Nanobody swaps against a Methanobrevibacter O-linked GlcNAc transferase

A phenylalanine on a helix, flanked by two more and by a patch of lysines and arginines, marks this site on the O-linked GlcNAc transferase of Methanobrevibacter. The sequence shown may be just one domain of the protein.

Target: MGTEYIEKGISFVNQKKYDNALECFNKHLEADSKNSIVLGLKALALMDLNRLDEALIYISKSLDIDSSNYESWATKGEIFRRLNKNREALHCFDLSLQINPKQSKTWTKRGFLLINRYGQFIEAINSFDKGLELNPKDKNAIYFKAEAYFALKNYKKALGACDDYLKITSANVFDSNVYSLKTKILMILNNFEEALAVIDEGLKISPDDDSIYATKAMILLRAHKYDEGIECVNKALELNSSNVIALKLRNNVLKGNLR

Starting nanobody: EVQLQESGGGLVQAGGSLRLSCAASGRTSYIESMGWFRQAPGKEREFVAEITWSRGSTYYADSVKGRFTISRDNAKNTVYLQMNSLKPEDTAVYYCAAKTPFSDSYDYWGQGTQVTVSS

Here is the predicted structure of the unmutated complex.
Amino acid sequence: MGTEYIEKGISFVNQKKYDNALECFNKHLEADSKNSIVLGLKALALMDLNRLDEALIYISKSLDIDSSNYESWATKGEIFRRLNKNREALHCFDLSLQINPKQSKTWTKRGFLLINRYGQFIEAINSFDKGLELNPKDKNAIYFKAEAYFALKNYKKALGACDDYLKITSANVFDSNVYSLKTKILMILNNFEEALAVIDEGLKISPDDDSIYATKAMILLRAHKYDEGIECVNKALELNSSNVIALKLRNNVLKGNLR
Amino acid sequence: EVQLQESGGGLVQAGGSLRLSCAASGRTSYIESMGWFRQAPGKEREFVAEITWSRGSTYYADSVKGRFTISRDNAKNTVYLQMNSLKPEDTAVYYCAAKTPFSDSYDYWGQGTQVTVSS
């Protein structure tokens, strides 16, 4: 009996076979219904299937048995976040971190909740910094820190965070976004030549990104390079005919407002 | 917030093909990967396919390997599921889902689109 259903269930999770994983965890729970670890594993599989109300039930049962499990508190926080129960989510993340503050991912999730749901940029930066002490190459945390500094209009530190991000060579979902953010900062600082160099680096990563072409068009038009800017407007609209920035720029060019 | 809208479902004969689309809107810059799940009547929802946003890496359930192809169009924030050699057991509601850096699981889901494969 032992752990064979647990091991099989975990293997199914790794294969994204969440329905098979649930069958394994249910089989184990038939024989050992108060196993707090398996109740937690079941909750995680249910989250991957978007069965959040059930996931909340099973993670709560797990914590009733073992309230010291900081990973389960972080999981419960995530479930509450997805249910739009932001106060409860923050409370669960804080309980998790009170038990074990050495959780880089939980600090980052807490920071994101603070930015996205509460707009508390300073506290979010503190949360990201605690996560980065534990995992200095967490590009997600660095990117959100850059966004938070930008929102605070601290352009020097926002730029520094963008540069910190770009020093890390591993691929990340925000690779294109960081070039756009850095470019936006440089435009605010009226450094159009550096902004062009940065956005051209972004094109090497994402050569068919309509938002990068729209941003490049804006830089070129502001720098009085009108023919090149119009060409970039047209390219952005070719890639995405609904690009808001490119449509605005085309309208302004047609009205003669940019001359 | 990310919103997902599926389309392209319908009725198709066994052996036929169908292409599903999933358009993402809202804060799409948060998307790490997108995927498809399905739920047949009276059955548990199951994973079908996933594609990562940055690298375009794909992963498929065993039951659909070689028959289904997931692809993406970054400019349109859209993911496609090309379903070939369809079988009656492929009949299900197909759900689009997105994974973001904020969750260890798929945290945004569409409403689903019905695919019915007649024998």
């Amino acid at each position: 009996m032992g752990t064979e259903y647990i091991e099989k269930g975990i293997s199914f999770v790794n294969q994204k076979k969440y329905d098979n994983a649930l069958e394994c965890f249910n089989k184990h729970l038939e024989a050992d219904s108060k196993n707090s670890i398996v109740l937690g594993l079941k909750a995680l599989a249910l989250m991957d299937l978007n069965r959040l109300d059930e996931a909340l039930i099973y993670i709560s049962k797990s914590l009733d048995i073992d309230s010291s499990n900081y990973e389960s508190w972080a999981t419960k926080g995530e479930i509450f976040r997805r249910l739009n129960k932001n106060r409860e989510a923050l409370h669960c993340f804080d309980l998790s971190l009170q038990i074990n503050p050495k959780q880089s991912k939980t600090w980052t999730k807490r920071g994101f909740l603070l930015i996205n749901r509460y707009g508390q940029f300073i506290e979010a930066i503190n949360s990201f910094d605690k996560g980065l002490e534990l995992n200095p190459k967490d590009k997600n945390a660095i990117y959100f820190k850059a966004e938070a500094y930008f929102a605070l209009k601290n352009y020097k530190k926002a730029l520094g965070a963008c540069d910190d991000y770009l020093k890390i060579t591993s691929a990340n979902v925000f690779d294109s976004n960081v070039y756009s953010l850095k470019t936006k900062i440089l435009m605010i600082l009226n450094n159009f030549e550096e902004a062009l160099a940065v956005i051209d680096e972004g094109l090497k990563i994402s050569p068919d990104d309509d938002s990068i072409y729209a941003t490049k068009a804006m830089i070129l038009l502001r720098a009085h390079k009108y023919d090149e800017g119009i060409e970039c407007v047209n390219k952005a609209l070719e890639l995405n005919s609904s690009n808001v920035i490119a449509l605005k720029l085309r309208n302004n060019v047609l009205k003669g407002n940019l001359r | 917030e990310v919103q997902l809208q599926e389309s392209g479902g319908g009725l198709v004969q066994a052996g036929g093909s169908l292409r599903l689309s999933c358009a993402a809107s809202g804060r799409t810059s948060y998307i790490e990967s997108m995927g498809w799940f399905r739920q047949a009547p009276g059955k548990e929802r199951e994973f079908v396919a996933e594609i990562t946003w940055s690298r375009g890496s794909t992963y498929y359930a065993d039951s659909v390997k070689g028959r289904f192809t997931i692809s993406r169009d970054n400019a349109k924030n859209t993911v496609y599921l090309q379903m070939n050699s369809l079988k009656p057991e492929d009949t299900a509601v197909y759900y689009c889902a997105a994974k973001t850096p904020f969750s260890d699981s798929y945290d945004y889901w569409g409403q689903g689109t019905q695919v019915t494969v007649s024998s």

All structures here are predictions, and effects on binding are judged from those models rather than measured. Numbering runs sequentially along each chain, not by an antibody scheme.

That phenylalanine is the target's Phe112, and its companions are Phe144 and Phe174. The nanobody's CDR1 and CDR3 meet this aromatic patch, while CDR2 and the framework reach the target's N-terminal region. Each candidate carries swaps in the nanobody and is compared with the working design, the best so far.

The first candidate is F102V, in CDR3, where Phe102 rests against the target's Phe112 and Phe144. It ranks about the same and is not kept. Valine reaches both rings, and the binder gains contacts through Tyr30 and Pro101, which may offset the smaller side chain.

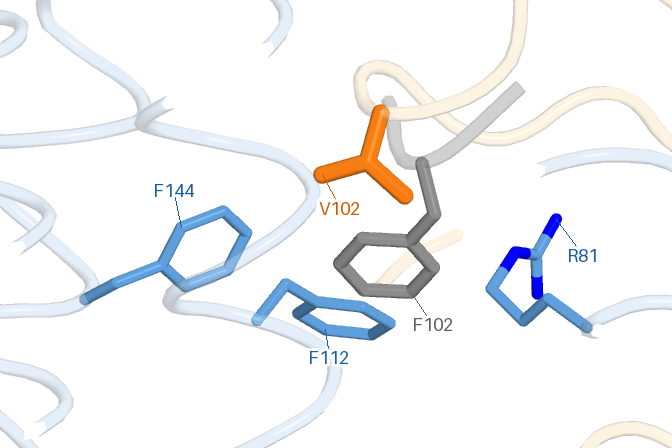
F102V near target Arg81, Phe112 and Phe144, with the old side chain gray, the new one orange and target residues blue. Dashes in these pictures mark polar contacts in a single prediction; the text follows the consensus of the predictions, so the two can differ.

Next comes Y30N/Y59W/S105V. Tyr30 in CDR1 lies against all three target phenylalanines, Tyr59 in CDR2 hydrogen-bonds to the backbone of target Gln15, and Ser105 in CDR3 hydrogen-bonds to target Arg82. This is a far poorer predicted binder, with no reliable placement on the target. Losing an aromatic ring and a hydrogen-bonding serine could both hurt, but the swaps cannot be separated.

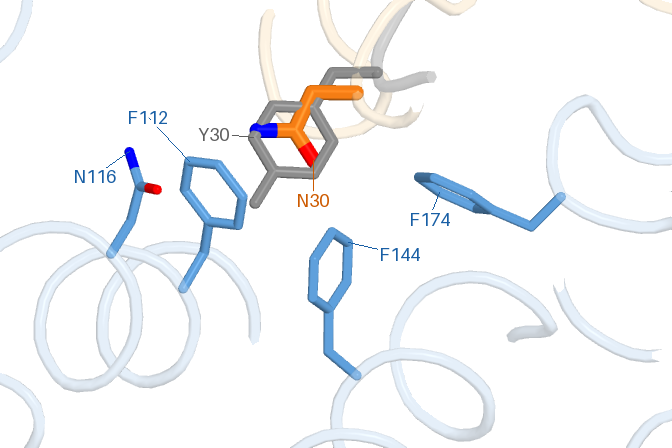
Y30N with target Phe112, Asn116, Phe144 and Phe174.

F102I puts isoleucine where Phe102 meets target Phe112 and Phe144. The modelled interaction is essentially unchanged, and the starting design stays. Isoleucine keeps both contacts, as valine did, suggesting that a nonpolar side chain suffices without being aromatic.

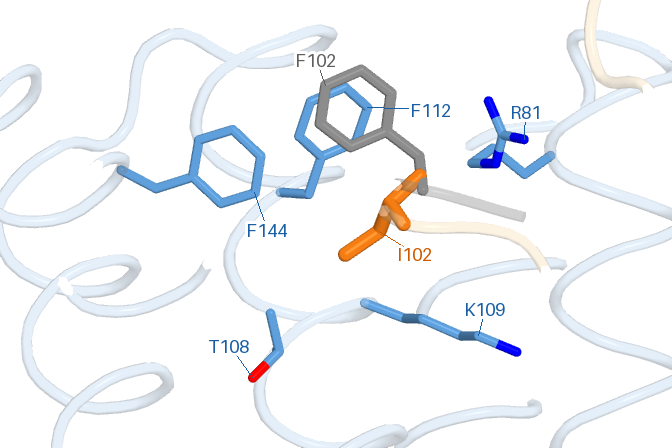
F102I with target Lys109, Phe112 and Phe144.

F102M/D104R/D107L changes the same phenylalanine and two CDR3 aspartates: Asp104, salt-bridged to target Lys109, and Asp107, salt-bridged to target Arg81 though near the like charge of target Glu78. It ranks far worse, and the model cannot dock it convincingly. Removing two acids and adding an arginine beside a basic patch is a plausible cause.

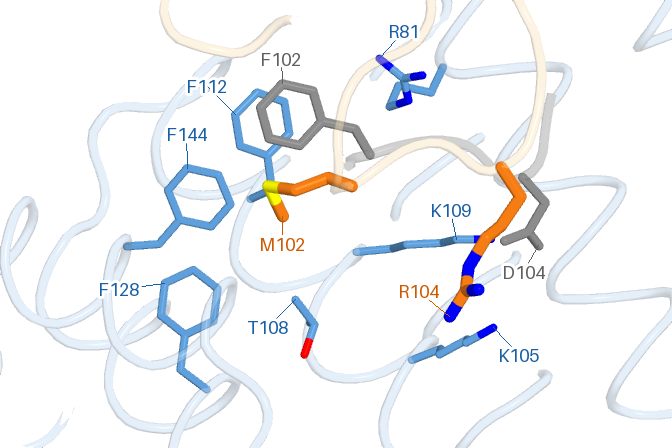
F102M and D104R, overlaid on the earlier pose, with target Lys105, Lys109, Phe112 and Phe144.

S29M/F102Y/D104G alters Ser29 in CDR1, which grazes target Val173, Phe174 and Asn177, along with the packing Phe102 and the salt-bridging Asp104. The modelled interaction gets much weaker, leaving no trustworthy pose. The acid at 104 is gone again, though a hydroxyl in the aromatic patch or extra bulk at 29 could also matter.

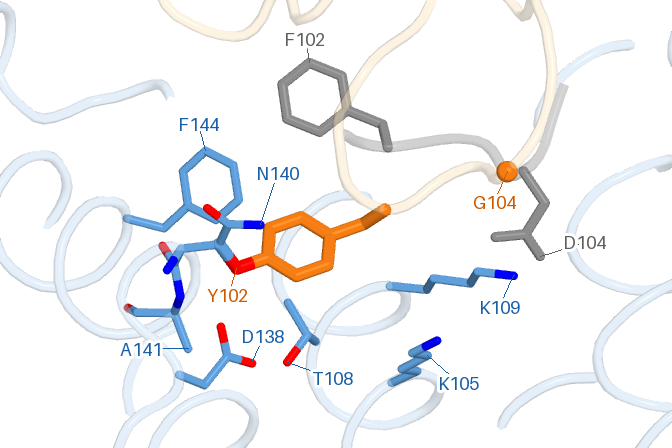
F102Y and D104G with target Lys105, Lys109, Asn140 and Phe144.

In E50D/S103I/Y106F, the outgoing Glu50 of CDR2 pairs with target Lys16. In CDR3, Ser103 hydrogen-bonds to target Glu78, and the backbone of Tyr106 to target Arg82. The candidate ranks far worse and finds no dependable binding position. Isoleucine may sit badly among charged neighbours, but no single swap can be blamed.

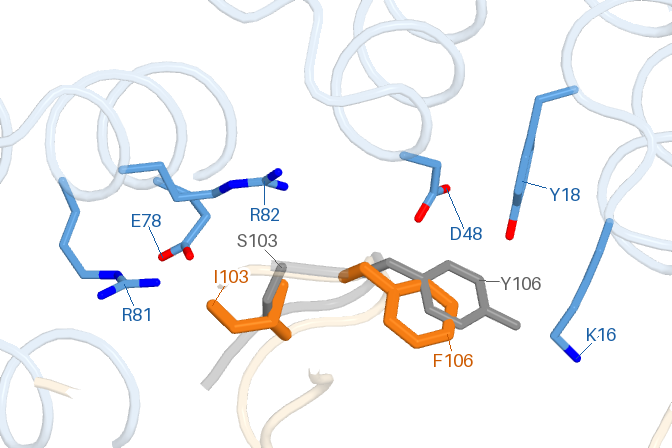
Y106F and S103I with target Asp48, Glu78, Arg81 and Arg82.

Y106F alone removes just the hydroxyl from the residue whose backbone bonds to target Arg82. It is a better predicted binder and becomes the working design. The backbone bond persists, and the contacts do not explain the gain. The previous result therefore probably stems from E50D, S103I or the combination.

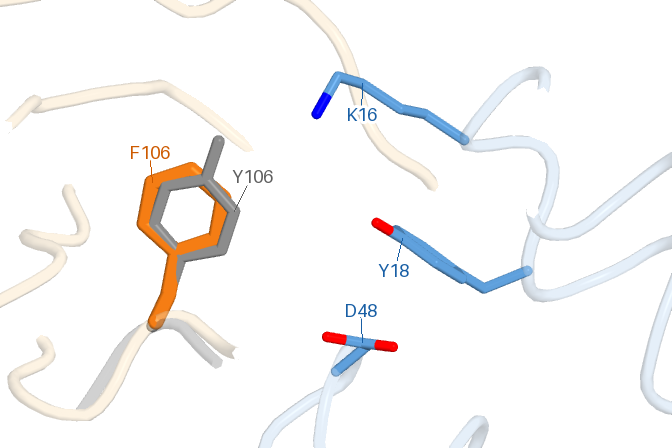
Y106F with target Lys16, Tyr18 and Asp48.

T52K/R55D/S103A changes two CDR2 residues with no lasting target contact, plus Ser103, the partner of target Glu78. The modelled interaction gets stronger, and all three swaps are carried forward. Lys52 and Asp55 still make no stable contact, and Ala103 only brushes its charged surroundings. Elsewhere, binder Glu32 gains a hydrogen bond to target Asn140, Pro101 reaches target Phe144, and Phe102 reaches target Lys109, while framework packing on target Leu49 is lost. The loops may be settling differently, but the credit belongs to the set.

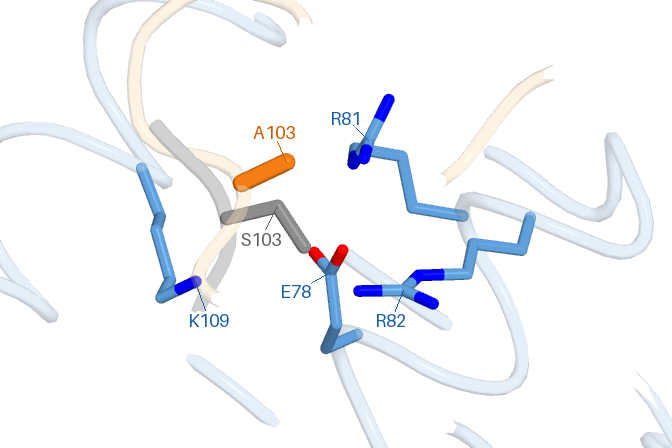
S103A with target Glu78, Arg81, Arg82 and Lys109.

S29A takes the hydroxyl from the serine that skims target Val173, Phe174 and Asn177. It ranks worse and is dropped. Alanine makes the same light contacts, but binder Glu32 loses target Asn140 and Val173, and Pro101 loses target Phe144. The effect seems indirect, perhaps through the shape of CDR1.

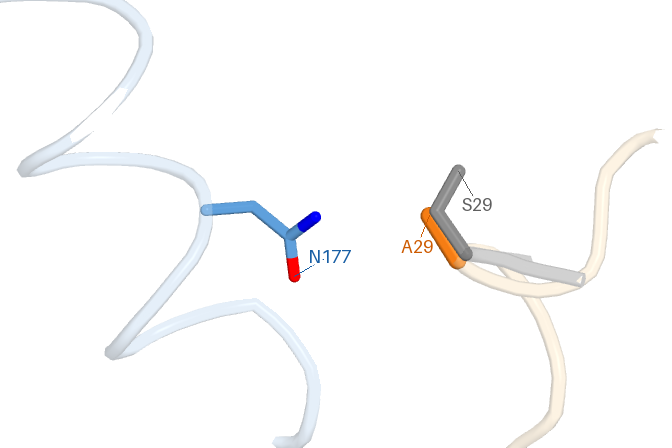
S29A beside target Asn177.

Y30S/P101G/S105W replaces Tyr30 and Pro101, both on the target's aromatic patch, and Ser105, now hydrogen-bonded to target Asp48 and Arg82. The result is a much poorer predicted binder that the model cannot place with confidence. Together the swaps strip away nonpolar surface, probably loosen CDR3 and put a large ring in a polar spot.

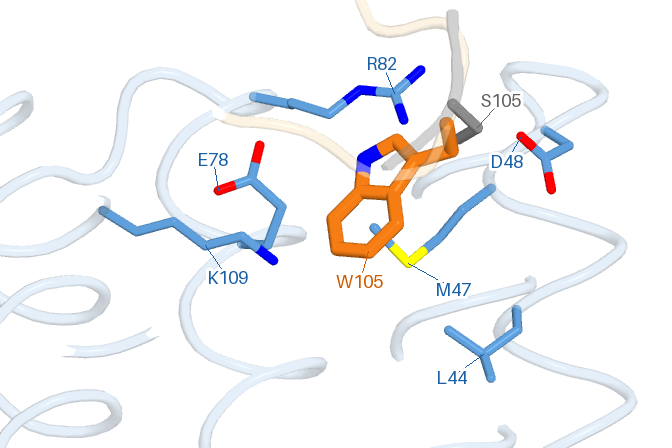
S105W with target Met47, Asp48, Glu78 and Arg82.

E50D/F106W shortens the acid paired with target Lys16 and enlarges the residue whose backbone bonds to target Arg82. The modelled interaction gets weaker, so neither is kept. Both links survive, and Trp106 adds packing and a backbone hydrogen bond with target Asp48. However, the new contacts that Glu32, Pro101 and Phe102 made with T52K/R55D/S103A disappear, suggesting a shift that costs more than it gains.

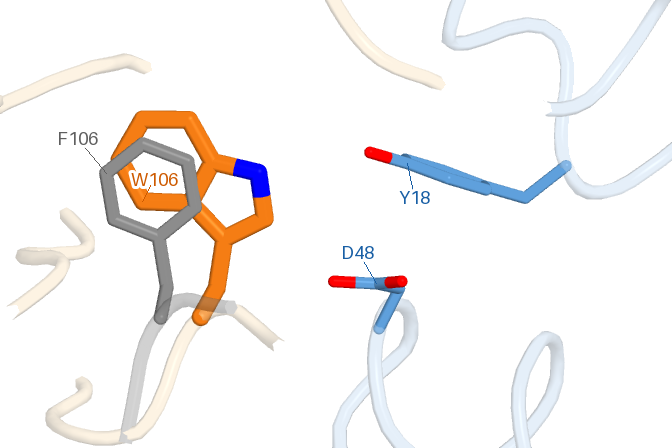
F106W with target Tyr18 and Asp48.

W53F/D104Y changes Trp53 in CDR2, which leans on target Val173, and Asp104, now bridging target Lys105 and Lys109. This candidate ranks far worse. Phe53 hardly reaches the valine, and Tyr104 lies against target Leu44 and Met47 instead of the lysines. That packing seems a poor trade for two salt bridges, although W53F may share the cost.

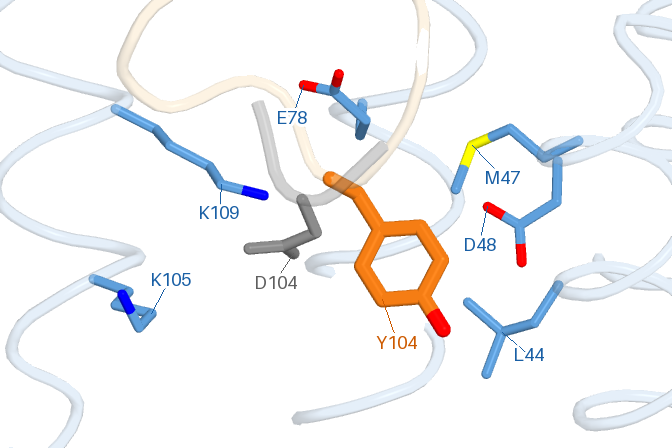
D104Y with target Leu44, Met47, Lys105 and Lys109.

D107W replaces the aspartate that pairs with target Arg81, rests on target Arg82 and sits near target Glu78. Predicted binding is far poorer, and no credible pose emerges. This single swap suggests that easing the repulsion from Glu78 cannot make up for losing the salt bridge and accommodating a bulky ring.

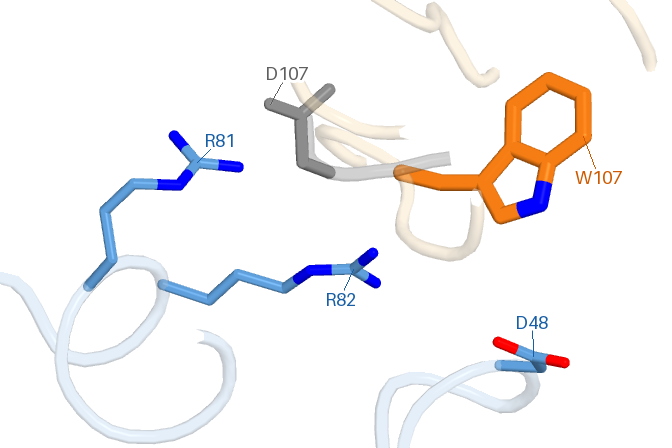
D107W, overlaid on the earlier pose, with target Asp48, Arg81 and Arg82.

S33E/Y108E changes Ser33 in CDR1, which has no consistent target contact, and Tyr108 in CDR3, hydrogen-bonded to target Arg117. It ranks better, and both swaps join the working design. Neither glutamate holds a contact, but binder Phe37 regains target Leu49, Glu50 packs against target Lys16, and Tyr59 recovers its bond to target Gln15. Added negative charge may suit this largely basic site, though the contacts offer no direct explanation.

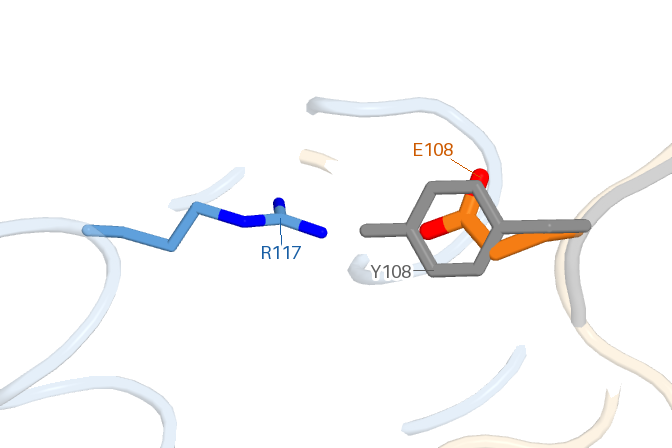
Y108E beside target Arg117.

S29G removes the side chain that lightly touches target Val173, Phe174 and Asn177. It is a comparable predicted binder and is not adopted. Glycine still grazes the first two, while two CDR2 contacts lapse. Since alanine did worse, on an earlier working design, backbone freedom may matter here as well as the hydroxyl.

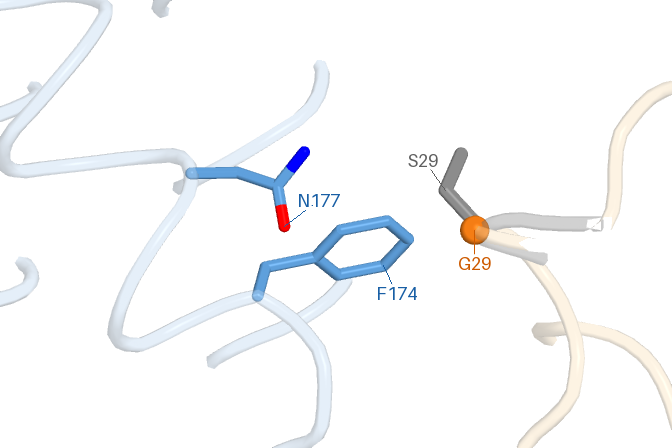
S29G with target Phe174 and Asn177.

Y59E replaces the tyrosine that bonds to the backbone of target Gln15 and lies along target Lys16. The modelled interaction holds about level, and the working design stands. Glu59 forms a salt bridge with Lys16, which may balance the lost tyrosine contacts and the packing lost by binder Phe37 and Glu50.

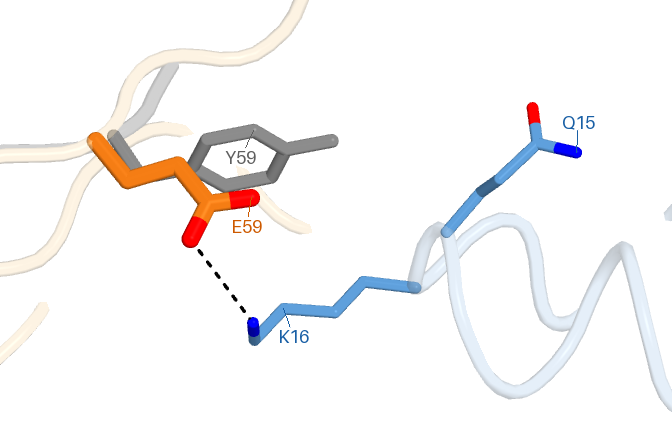
Y59E with target Gln15 and Lys16.

Y59K puts the opposite charge in place of that tyrosine beside target Gln15 and Lys16. It too ranks about the same and is set aside. Lys59 makes no lasting contact, and binder Phe37 and Arg45 let go of target Leu49. With either charge tolerated, position 59 probably contributes little.

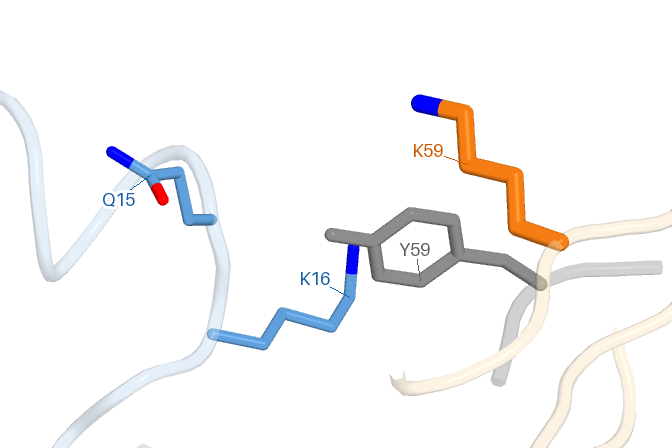
Y59K with target Gln15 and Lys16.

The best design overall carries S33E/T52K/R55D/S103A/Y106F/Y108E. It is a far better predicted binder than the start, with a confidently modelled interface.

Final nanobody: EVQLQESGGGLVQAGGSLRLSCAASGRTSYIEEMGWFRQAPGKEREFVAEIKWSDGSTYYADSVKGRFTISRDNAKNTVYLQMNSLKPEDTAVYYCAAKTPFADSFDEWGQGTQVTVSS

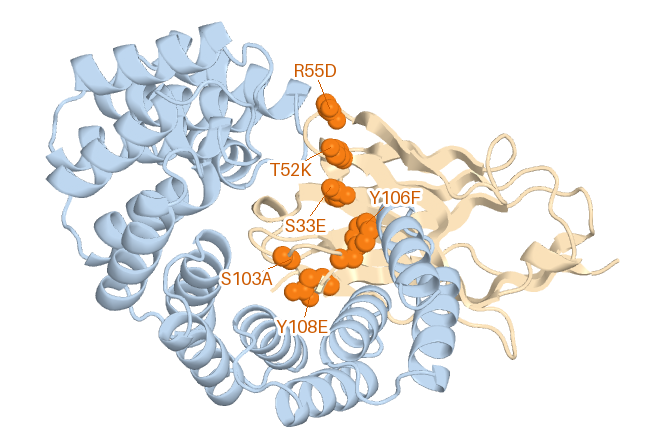
The final complex, target pale blue and binder pale orange, with side chains that differ from the start as orange spheres.

The predictions favor nonpolar cover for the target's Phe112, Phe144 and Phe174, supplied by binder Tyr30, Pro101 and Phe102. Valine or isoleucine also served at 102 in the starting design, while 30 and 101 were only changed alongside other positions. They favor acids at binder 104 and 107, facing target Lys105, Lys109 and Arg81. Every candidate lacking either ranks far worse, although only 107 was tested alone.

Between those acids, the favored designs keep Ser105 bonded to target Asp48 and Arg82. Nearby, they have a small residue at 103 and phenylalanine rather than tyrosine at 106. Binder Glu50 pairs with target Lys16, position 59 is permissive, and 29 takes serine or glycine more readily than alanine. Above all, the models argue against trading the CDR3 acids or the small residues beside them for bulky side chains, even when that bulk makes new contacts.